# Mutating a nanobody against glycine cleavage system H protein

The target was bacterial glycine cleavage system H protein: MADADTDPESPETRIPEELKFSEQHEWLSLDSDVGTIGITDYAQSELGDIVFVELPGVGDVLETGQAFGTVEAVKTVEDLYSPVSGEILEVNETLEESAEQVNADPYGDGWMIKVRLSNAGEVEELLTPEGYRDLIVDA

The starting nanobody, numbered sequentially rather than by an antibody scheme, was: QVQLQESGGGLVQAGGSLRLSCAASGSDLSDYSMGWYRQAPGKQREFVAISGVLGPTYAGSVKGRFTISRDNAKNTVYLQMNSLEPEDTAVYYCNVLIGLQNYWGQGTQVTVSA

Modelled complex:
Amino acid sequence: MADADTDPESPETRIPEELKFSEQHEWLSLDSDVGTIGITDYAQSELGDIVFVELPGVGDVLETGQAFGTVEAVKTVEDLYSPVSGEILEVNETLEESAEQVNADPYGDGWMIKVRLSNAGEVEELLTPEGYRDLIVDA
Amino acid sequence: QVQLQESGGGLVQAGGSLRLSCAASGSDLSDYSMGWYRQAPGKQREFVAISGVLGPTYAGSVKGRFTISRDNAKNTVYLQMNSLEPEDTAVYYCNVLIGLQNYWGQGTQVTVSA
Repeated sequence: MADADTDPESPETRIPEELKFSEQHEWLSLDSDVGTIGITDYAQSELGDIVFVELPGVGDVLETGQAFGTVEAVKTVEDLYSPVSGEILEVNETLEESAEQVNADPYGDGWMIKVRLSNAGEVEELLTPEGYRDLIVDA
Repeated sequence: QVQLQESGGGLVQAGGSLRLSCAASGSDLSDYSMGWYRQAPGKQREFVAISGVLGPTYAGSVKGRFTISRDNAKNTVYLQMNSLEPEDTAVYYCNVLIGLQNYWGQGTQVTVSA
């Protein structure tokens, strides 16, 4: 017998222990001075089915908190905000054809951009997994 | 062409309040997320408050003191700033992203004296 709202075996939301997070629900995976960025499992679940992702070009320079693109869900459109300053090195172009990867695998195939950080100290200002969990519980 | 004009800045003593306004013209921005950012001398611009679909988000340093709101009939977004501290001194900018282009206002100076 299944529960009306949830499967008892389903996780609430996944918050990987190795990542950093922003108040705007973006995650950062850092490898040396290159950061991979996407939206969290919480954000994709709150937005619903994502049907379109608009991402910028390689070479664009971002500042922390700057909007860099958009996601369009069935219910709404939301901007994407960079958690760090840097230059875009890669854009996940598969999302043009497979936007649903943001829902299915937000921390993996749903990645959006990779940036070369211009200010490593900004990482220290990002939320830890515990800090991010506290943020979404208070929402 | 979208144009953003901030207003409401000024000199205020610590503990005081100010309300910033950002009037938009050239397009109806009701369906776009708009935000407030600030830049203190010698520092990078930082986000302050963003009006988003998942609700407003705030920088940790202003949470509980600042409130973002909007009046779509006036095509205007507001920032109510309470319990101001000297560290809030900065030029405050309004921002919107349209077609992958960020639009910024000219900014309004907020100065908080001890």

All structures and outcomes here were computed predictions, and nothing was measured in a laboratory.

## S33E

S33, in the nanobody's CDR1, hydrogen-bonded to E78 on a target strand. When it became glutamate, predicted affinity rose, and the variant became the parent sequence, the base for further mutations.

E33 packed against target E78 and D79 and hydrogen-bonded to the D79 backbone and to Y81. Nanobody T57 also gained a hydrogen bond to target Q24. A carboxylate beside acidic residues usually carries a cost, but the longer side chain's new bonds and packing apparently outweighed it.

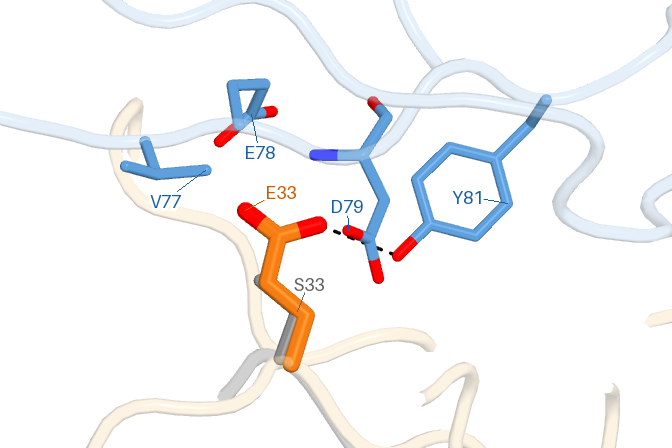
S33E, with the old side chain in gray, the new one in orange, and target V77, E78, D79 and Y81 in blue. Each close-up shows one of several predicted models, with close polar atoms joined by dashes; the text follows the consensus of the predictions, so the two can differ.

## L54F/Y58L

In CDR2, L54 rested against target H25, A43 and E46, while Y58 only grazed target E23. With phenylalanine at 54 and leucine at 58, the nanobody was predicted to bind far worse, and neither mutation was kept.

The model could not place this variant confidently. The aromatic ring may have been too bulky for the space beside the target helix bearing E46, though losing Y58 could also have mattered.

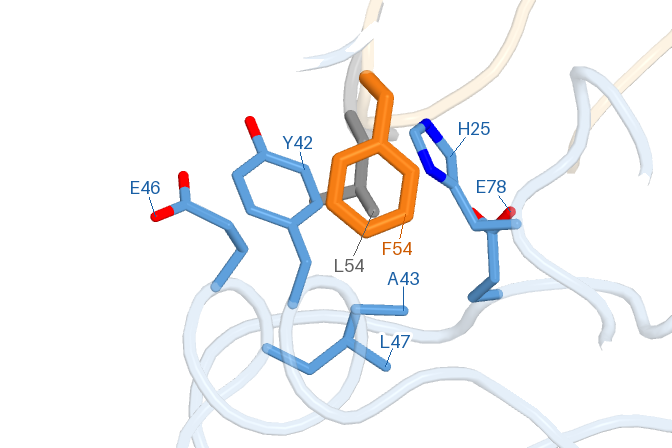
L54F beside target H25, Y42, A43, E46, L47 and E78.

## G52N

G52 in CDR2 made only marginal contact with target E78. Asparagine here made the nanobody much less likely to bind, by the model, so the parent sequence kept its glycine.

No reliable pose emerged to explain the result. One possibility is that the polar amide was buried without suitable hydrogen-bond partners.

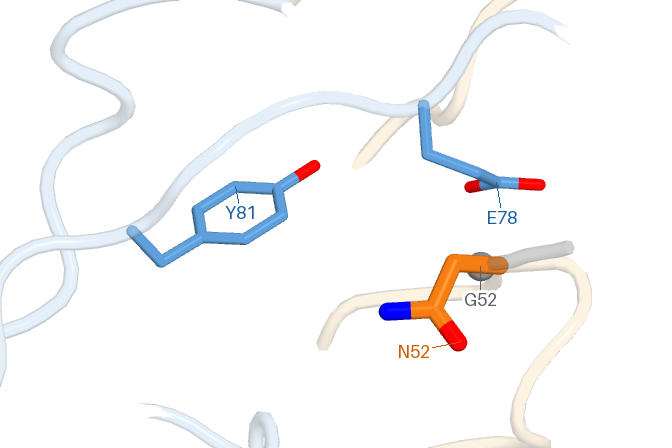
G52N near target E78 and Y81.

## E33S/V53F

This variant restored serine in place of E33, which engaged target E78, D79 and Y81. It also put phenylalanine in place of CDR2's V53, which lay against target T76 and E78. Predicted affinity fell, and the pair was dropped.

S33 offered only its hydrogen bond to target E78. F53 reached target L47 and kept a backbone hydrogen bond to E78, but lacked valine's packing. Losing the glutamate's contacts was a plausible cause, although the mutations were not separated.

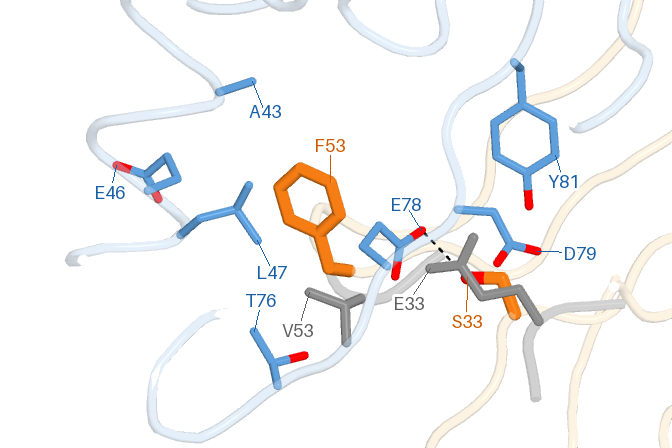
E33S and V53F among target L47, T76, E78, D79 and Y81.

## L100F

In CDR3, L100 sat against target E54 and L55. Exchanging it for phenylalanine caused a steep fall in predicted affinity, and leucine stayed.

The modelled complex was too uncertain to reveal new contacts. Both residues are hydrophobic, so the ring's size or flat shape may have been the problem.

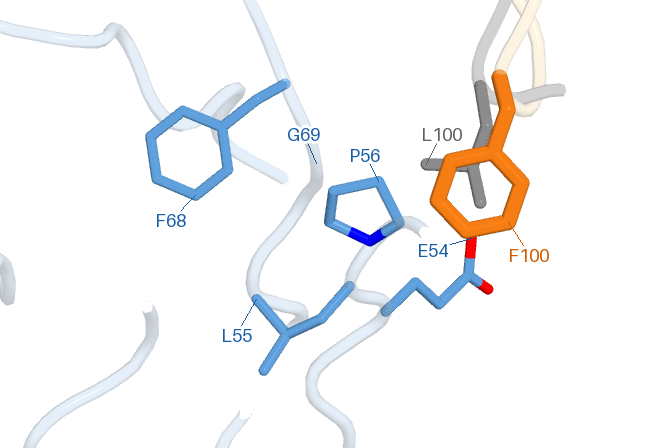
L100F with target E54, L55, P56, F68 and G69.

## G52I/V53F

G52, which skimmed target E78, became isoleucine, and V53, which touched target T76 and E78, became phenylalanine. The variant was predicted to bind better, and both mutations joined S33E in the parent sequence.

I52 packed against target Q24 and Y81. F53 spanned the target's helical E46 and L47 and its strand residues T76 and E78, keeping the backbone bond to E78. Nanobody L54 lost contact with target A43. The larger nonpolar side chains probably filled space at the interface, though neither could be credited alone.

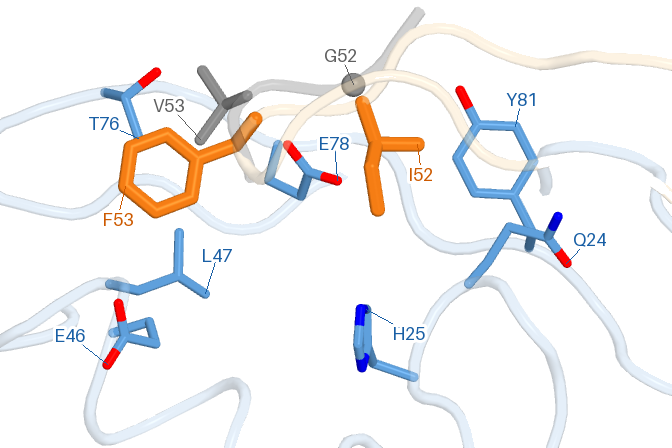
G52I and V53F with target Q24, E46, L47, T76, E78 and Y81.

## I52G/T57I

Here I52, lying against target Q24 and Y81, reverted to glycine. Isoleucine also replaced CDR2's T57, which touched target E23 and hydrogen-bonded to Q24. By the model, binding became less likely, and the parent sequence was unchanged.

G52 again only brushed target E78, while I57 packed against the target's E23 and Q24 loop without a hydrogen bond. Nanobody L100 picked up target L55, and framework F47 lost target E23. Removing either the bulk at 52 or the hydroxyl at 57 could have explained the decline.

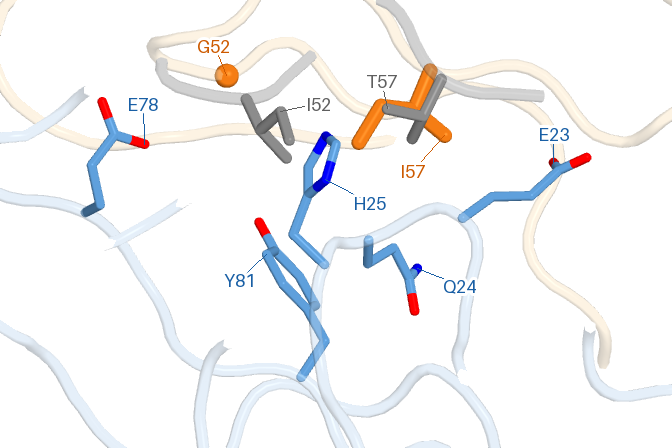
I52G and T57I near target E23, Q24, H25, E78 and Y81.

## I52K/L100N

Lysine replaced I52, the neighbor of target Q24 and Y81, and asparagine replaced L100, which at this stage touched target E54. Predicted affinity fell sharply, and both mutations were discarded.

The contacts did not readily explain this. K52 packed against target Q24, E78 and Y81, hydrogen-bonded to the Q24 backbone and formed a salt bridge with E78. N100 still touched target E54, although nanobody F47 lost target E23 and F53 lost target E46. Stripping water from the new polar groups may have cost more than their interactions returned.

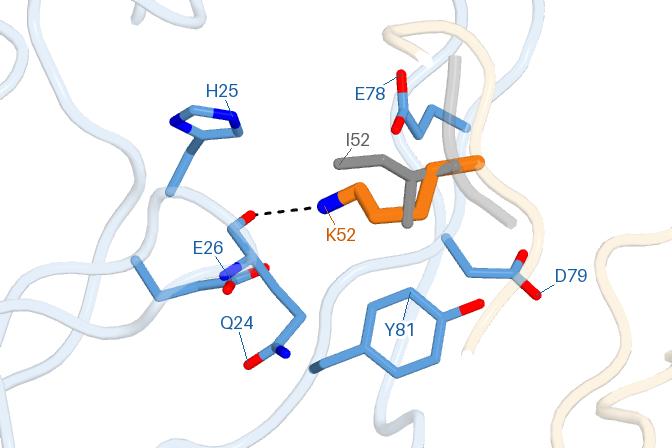
I52K beside target Q24, H25, E26, E78, D79 and Y81.

## F53N/Y58F

F53, which covered target E46, L47, T76 and E78, became asparagine, while Y58, at the fringe of target E23, became phenylalanine. This combination was predicted to bind much worse and was not carried forward.

N53 hydrogen-bonded to target T76, E78 and the V77 backbone, but no longer reached the helix. F58 remained peripheral. Elsewhere, nanobody L54 and L100 gained target A43 and L55, respectively, while F47 and I50 lost target E23 and Q24. The added hydrogen bonds probably could not replace the ring's packing, although a cost from Y58F could not be excluded.

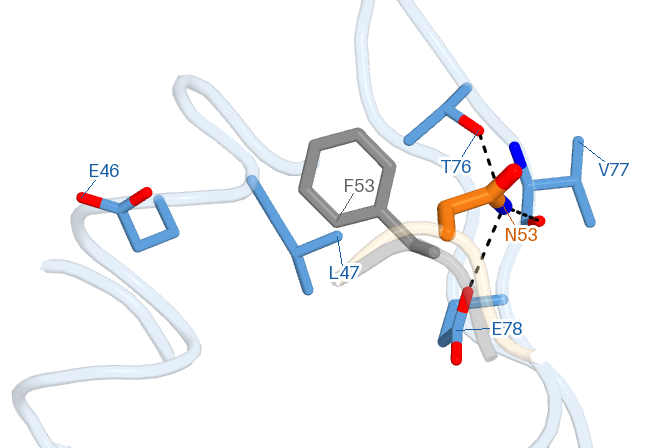
F53N with target E46, L47, T76, V77 and E78.

## T57N/L97K

Asparagine replaced T57, the partner of target E23 and Q24, and lysine replaced CDR3's L97, which nestled against target A67, G69 and D79. The model rated the variant far less likely to bind, so the parent sequence stood.

It gave no trustworthy pose. Lysine could in principle pair with target D79, but the small alanine and glycine probably offered a close-fitting surface unsuited to a charge. T57N may also have contributed.

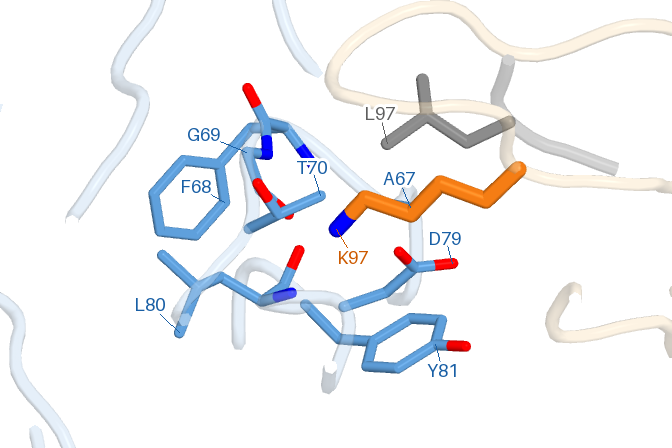
L97K laid onto the parent sequence's pose, with target A67, G69, D79 and Y81.

## A59R

A59 in CDR2 had no consistent contact with the target. With arginine in its place, predicted affinity rose, and A59R entered the parent sequence alongside S33E/G52I/V53F.

R59 formed a salt bridge with E125 on a target helix. The long, positive side chain probably helped by reaching an acidic residue beyond alanine's range, from a position with no packing to sacrifice.

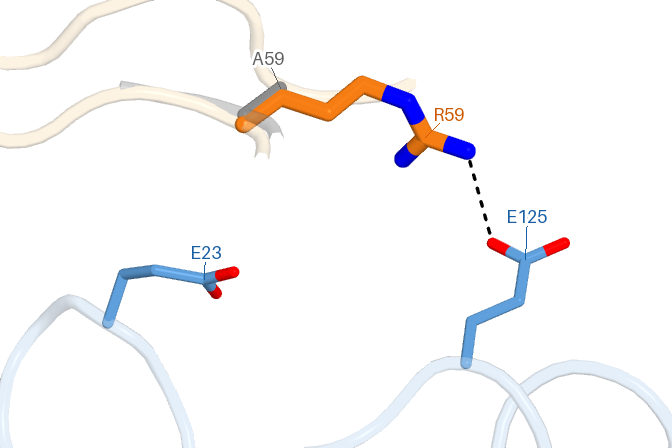
A59R with target E23 and E125.

## E33S/I52G

This variant restored the starting residues at E33, which contacted target E78, D79 and Y81, and at I52, which contacted target Q24 and Y81. A large fall in predicted affinity followed, so E33 and I52 were retained.

S33 was left with a hydrogen bond to target E78, and G52 hardly reached that residue. Nanobody R45 and N102 lost their packing against target E63 and Q66, respectively, while L54 regained target A43. Both reversions withdrew contact from target Y81, suggesting that covering this area mattered even with R59 present.

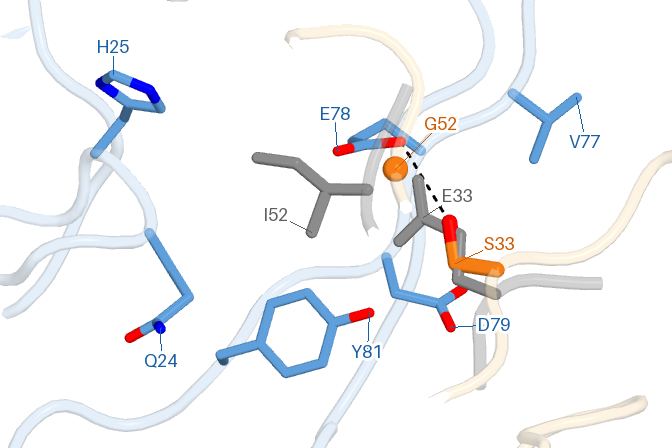
E33S and I52G among target Q24, E78, D79 and Y81.

## N102L

N102 in CDR3 lay against target Q66 and hydrogen-bonded to the backbone of A67 in the same loop. The leucine variant was predicted to bind far worse and was set aside.

Its placement on the target was uncertain. Leucine is close to asparagine in size but has no side-chain hydrogen-bonding groups, so losing the bond to the target backbone was a likely cause.

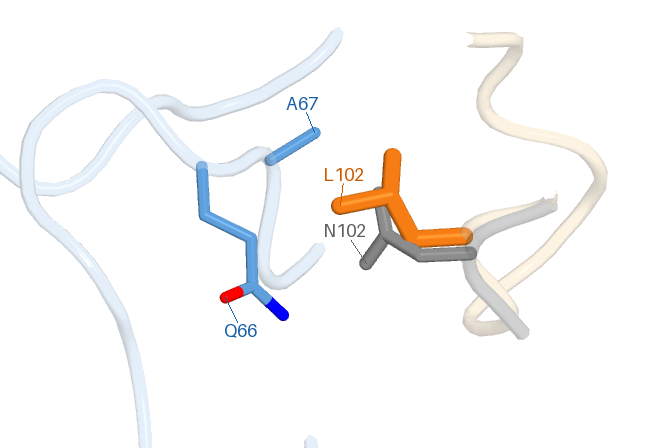
N102L laid onto the parent sequence's pose, beside target Q66 and A67.

## L97E

L97, still against target A67, G69 and D79, was changed to glutamate. Binding became much less likely, by the model, and the parent sequence kept leucine.

No dependable structure was obtained. Glutamate would have replaced nonpolar packing with a negative charge near target D79. E33 tolerated the same neighbor, but had hydrogen bonds to compensate. Together with the variant containing L97K, this suggested that position 97 suited an uncharged, hydrophobic residue.

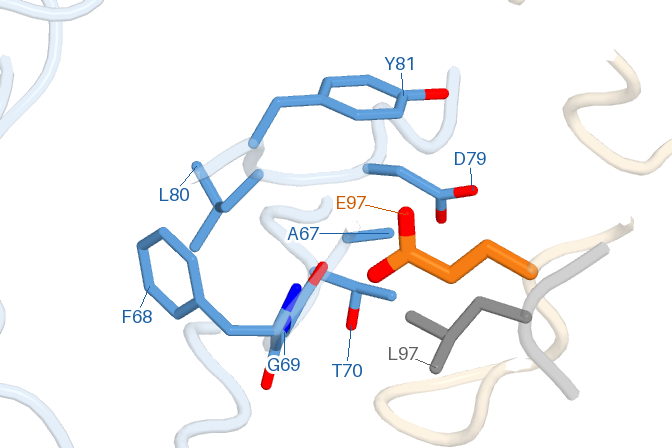
L97E laid onto the parent sequence's pose, near target A67, G69, D79 and Y81.

## L54V

L54, which now touched target H25 and E46, was shortened to valine. Predicted affinity fell a long way, and the mutation was rejected.

The model did not settle on a convincing pose. Valine branches nearer the backbone and may have failed to reach leucine's partners. Since the variant containing L54F also fared badly, this site seemed to depend on shape as well as hydrophobicity.

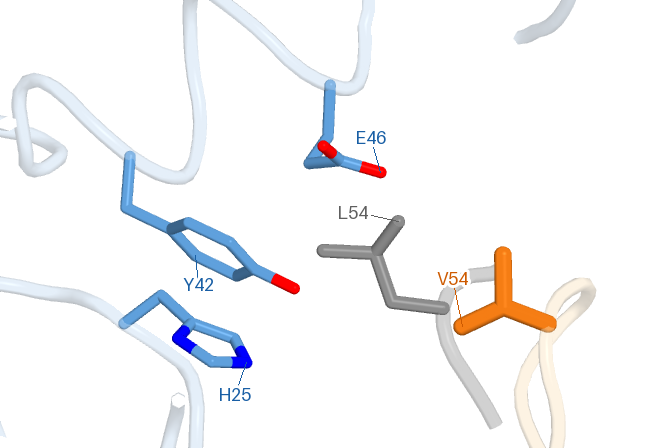
L54V laid onto the parent sequence's pose, with target H25, Y42 and E46.

## Y58F/N102G

Phenylalanine replaced Y58, which scarcely met target E23, and glycine replaced N102, which engaged target Q66 and the A67 backbone. The nanobody was predicted to bind far worse, leaving the parent sequence as it was.

New contacts could not be assigned with confidence. Loss of the amide at 102 would fit the N102L result. However, every variant that altered Y58 also did badly, and that position was never changed alone.

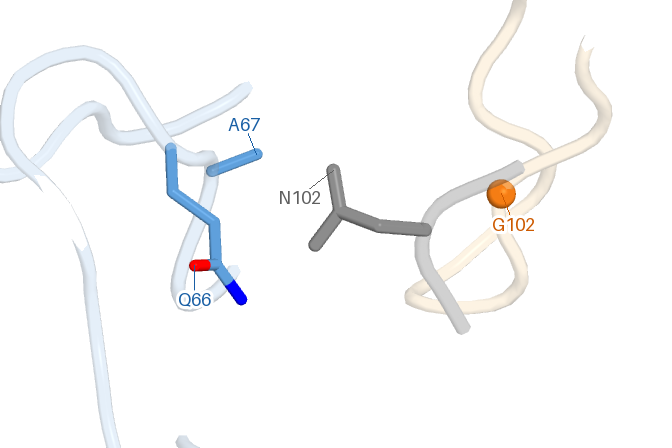
N102G next to target Q66 and A67.

## The resulting design

The best design carried S33E/G52I/V53F/A59R. It was predicted to bind far better than the starting nanobody, and its interface was modelled confidently.

Its sequence was: QVQLQESGGGLVQAGGSLRLSCAASGSDLSDYEMGWYRQAPGKQREFVAISIFLGPTYRGSVKGRFTISRDNAKNTVYLQMNSLEPEDTAVYYCNVLIGLQNYWGQGTQVTVSA

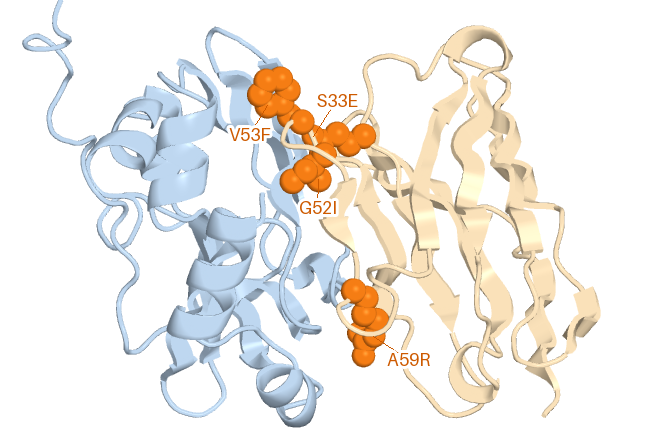
The whole final complex, with the target in pale blue, the nanobody in pale orange, and side chains that differ from the start as orange spheres.

## What the predictions favored

The predictions favored a binder that covered the target strand from T76 to Y81 and its surroundings. Glutamate at nanobody position 33 supplied hydrogen bonds there despite its acidic neighbors. Isoleucine at 52 and phenylalanine at 53, favored as a pair, extended the packing to target Q24 and L47, and arginine at 59 reached target E125.

They also favored keeping leucine at nanobody positions 54, 97 and 100, and asparagine at 102 for its bond to the target backbone. Retaining T57 and Y58 looked prudent, though the evidence came only from paired mutations. Nanobody Y37, R45, F47 and I50 also lined the interface but were never varied.

By the model, the changes to avoid were charge at 97, resized side chains at 54 or 100, loss of the amide at 102, and polar replacements at 52 and probably 53, even when these offered a new hydrogen bond or salt bridge.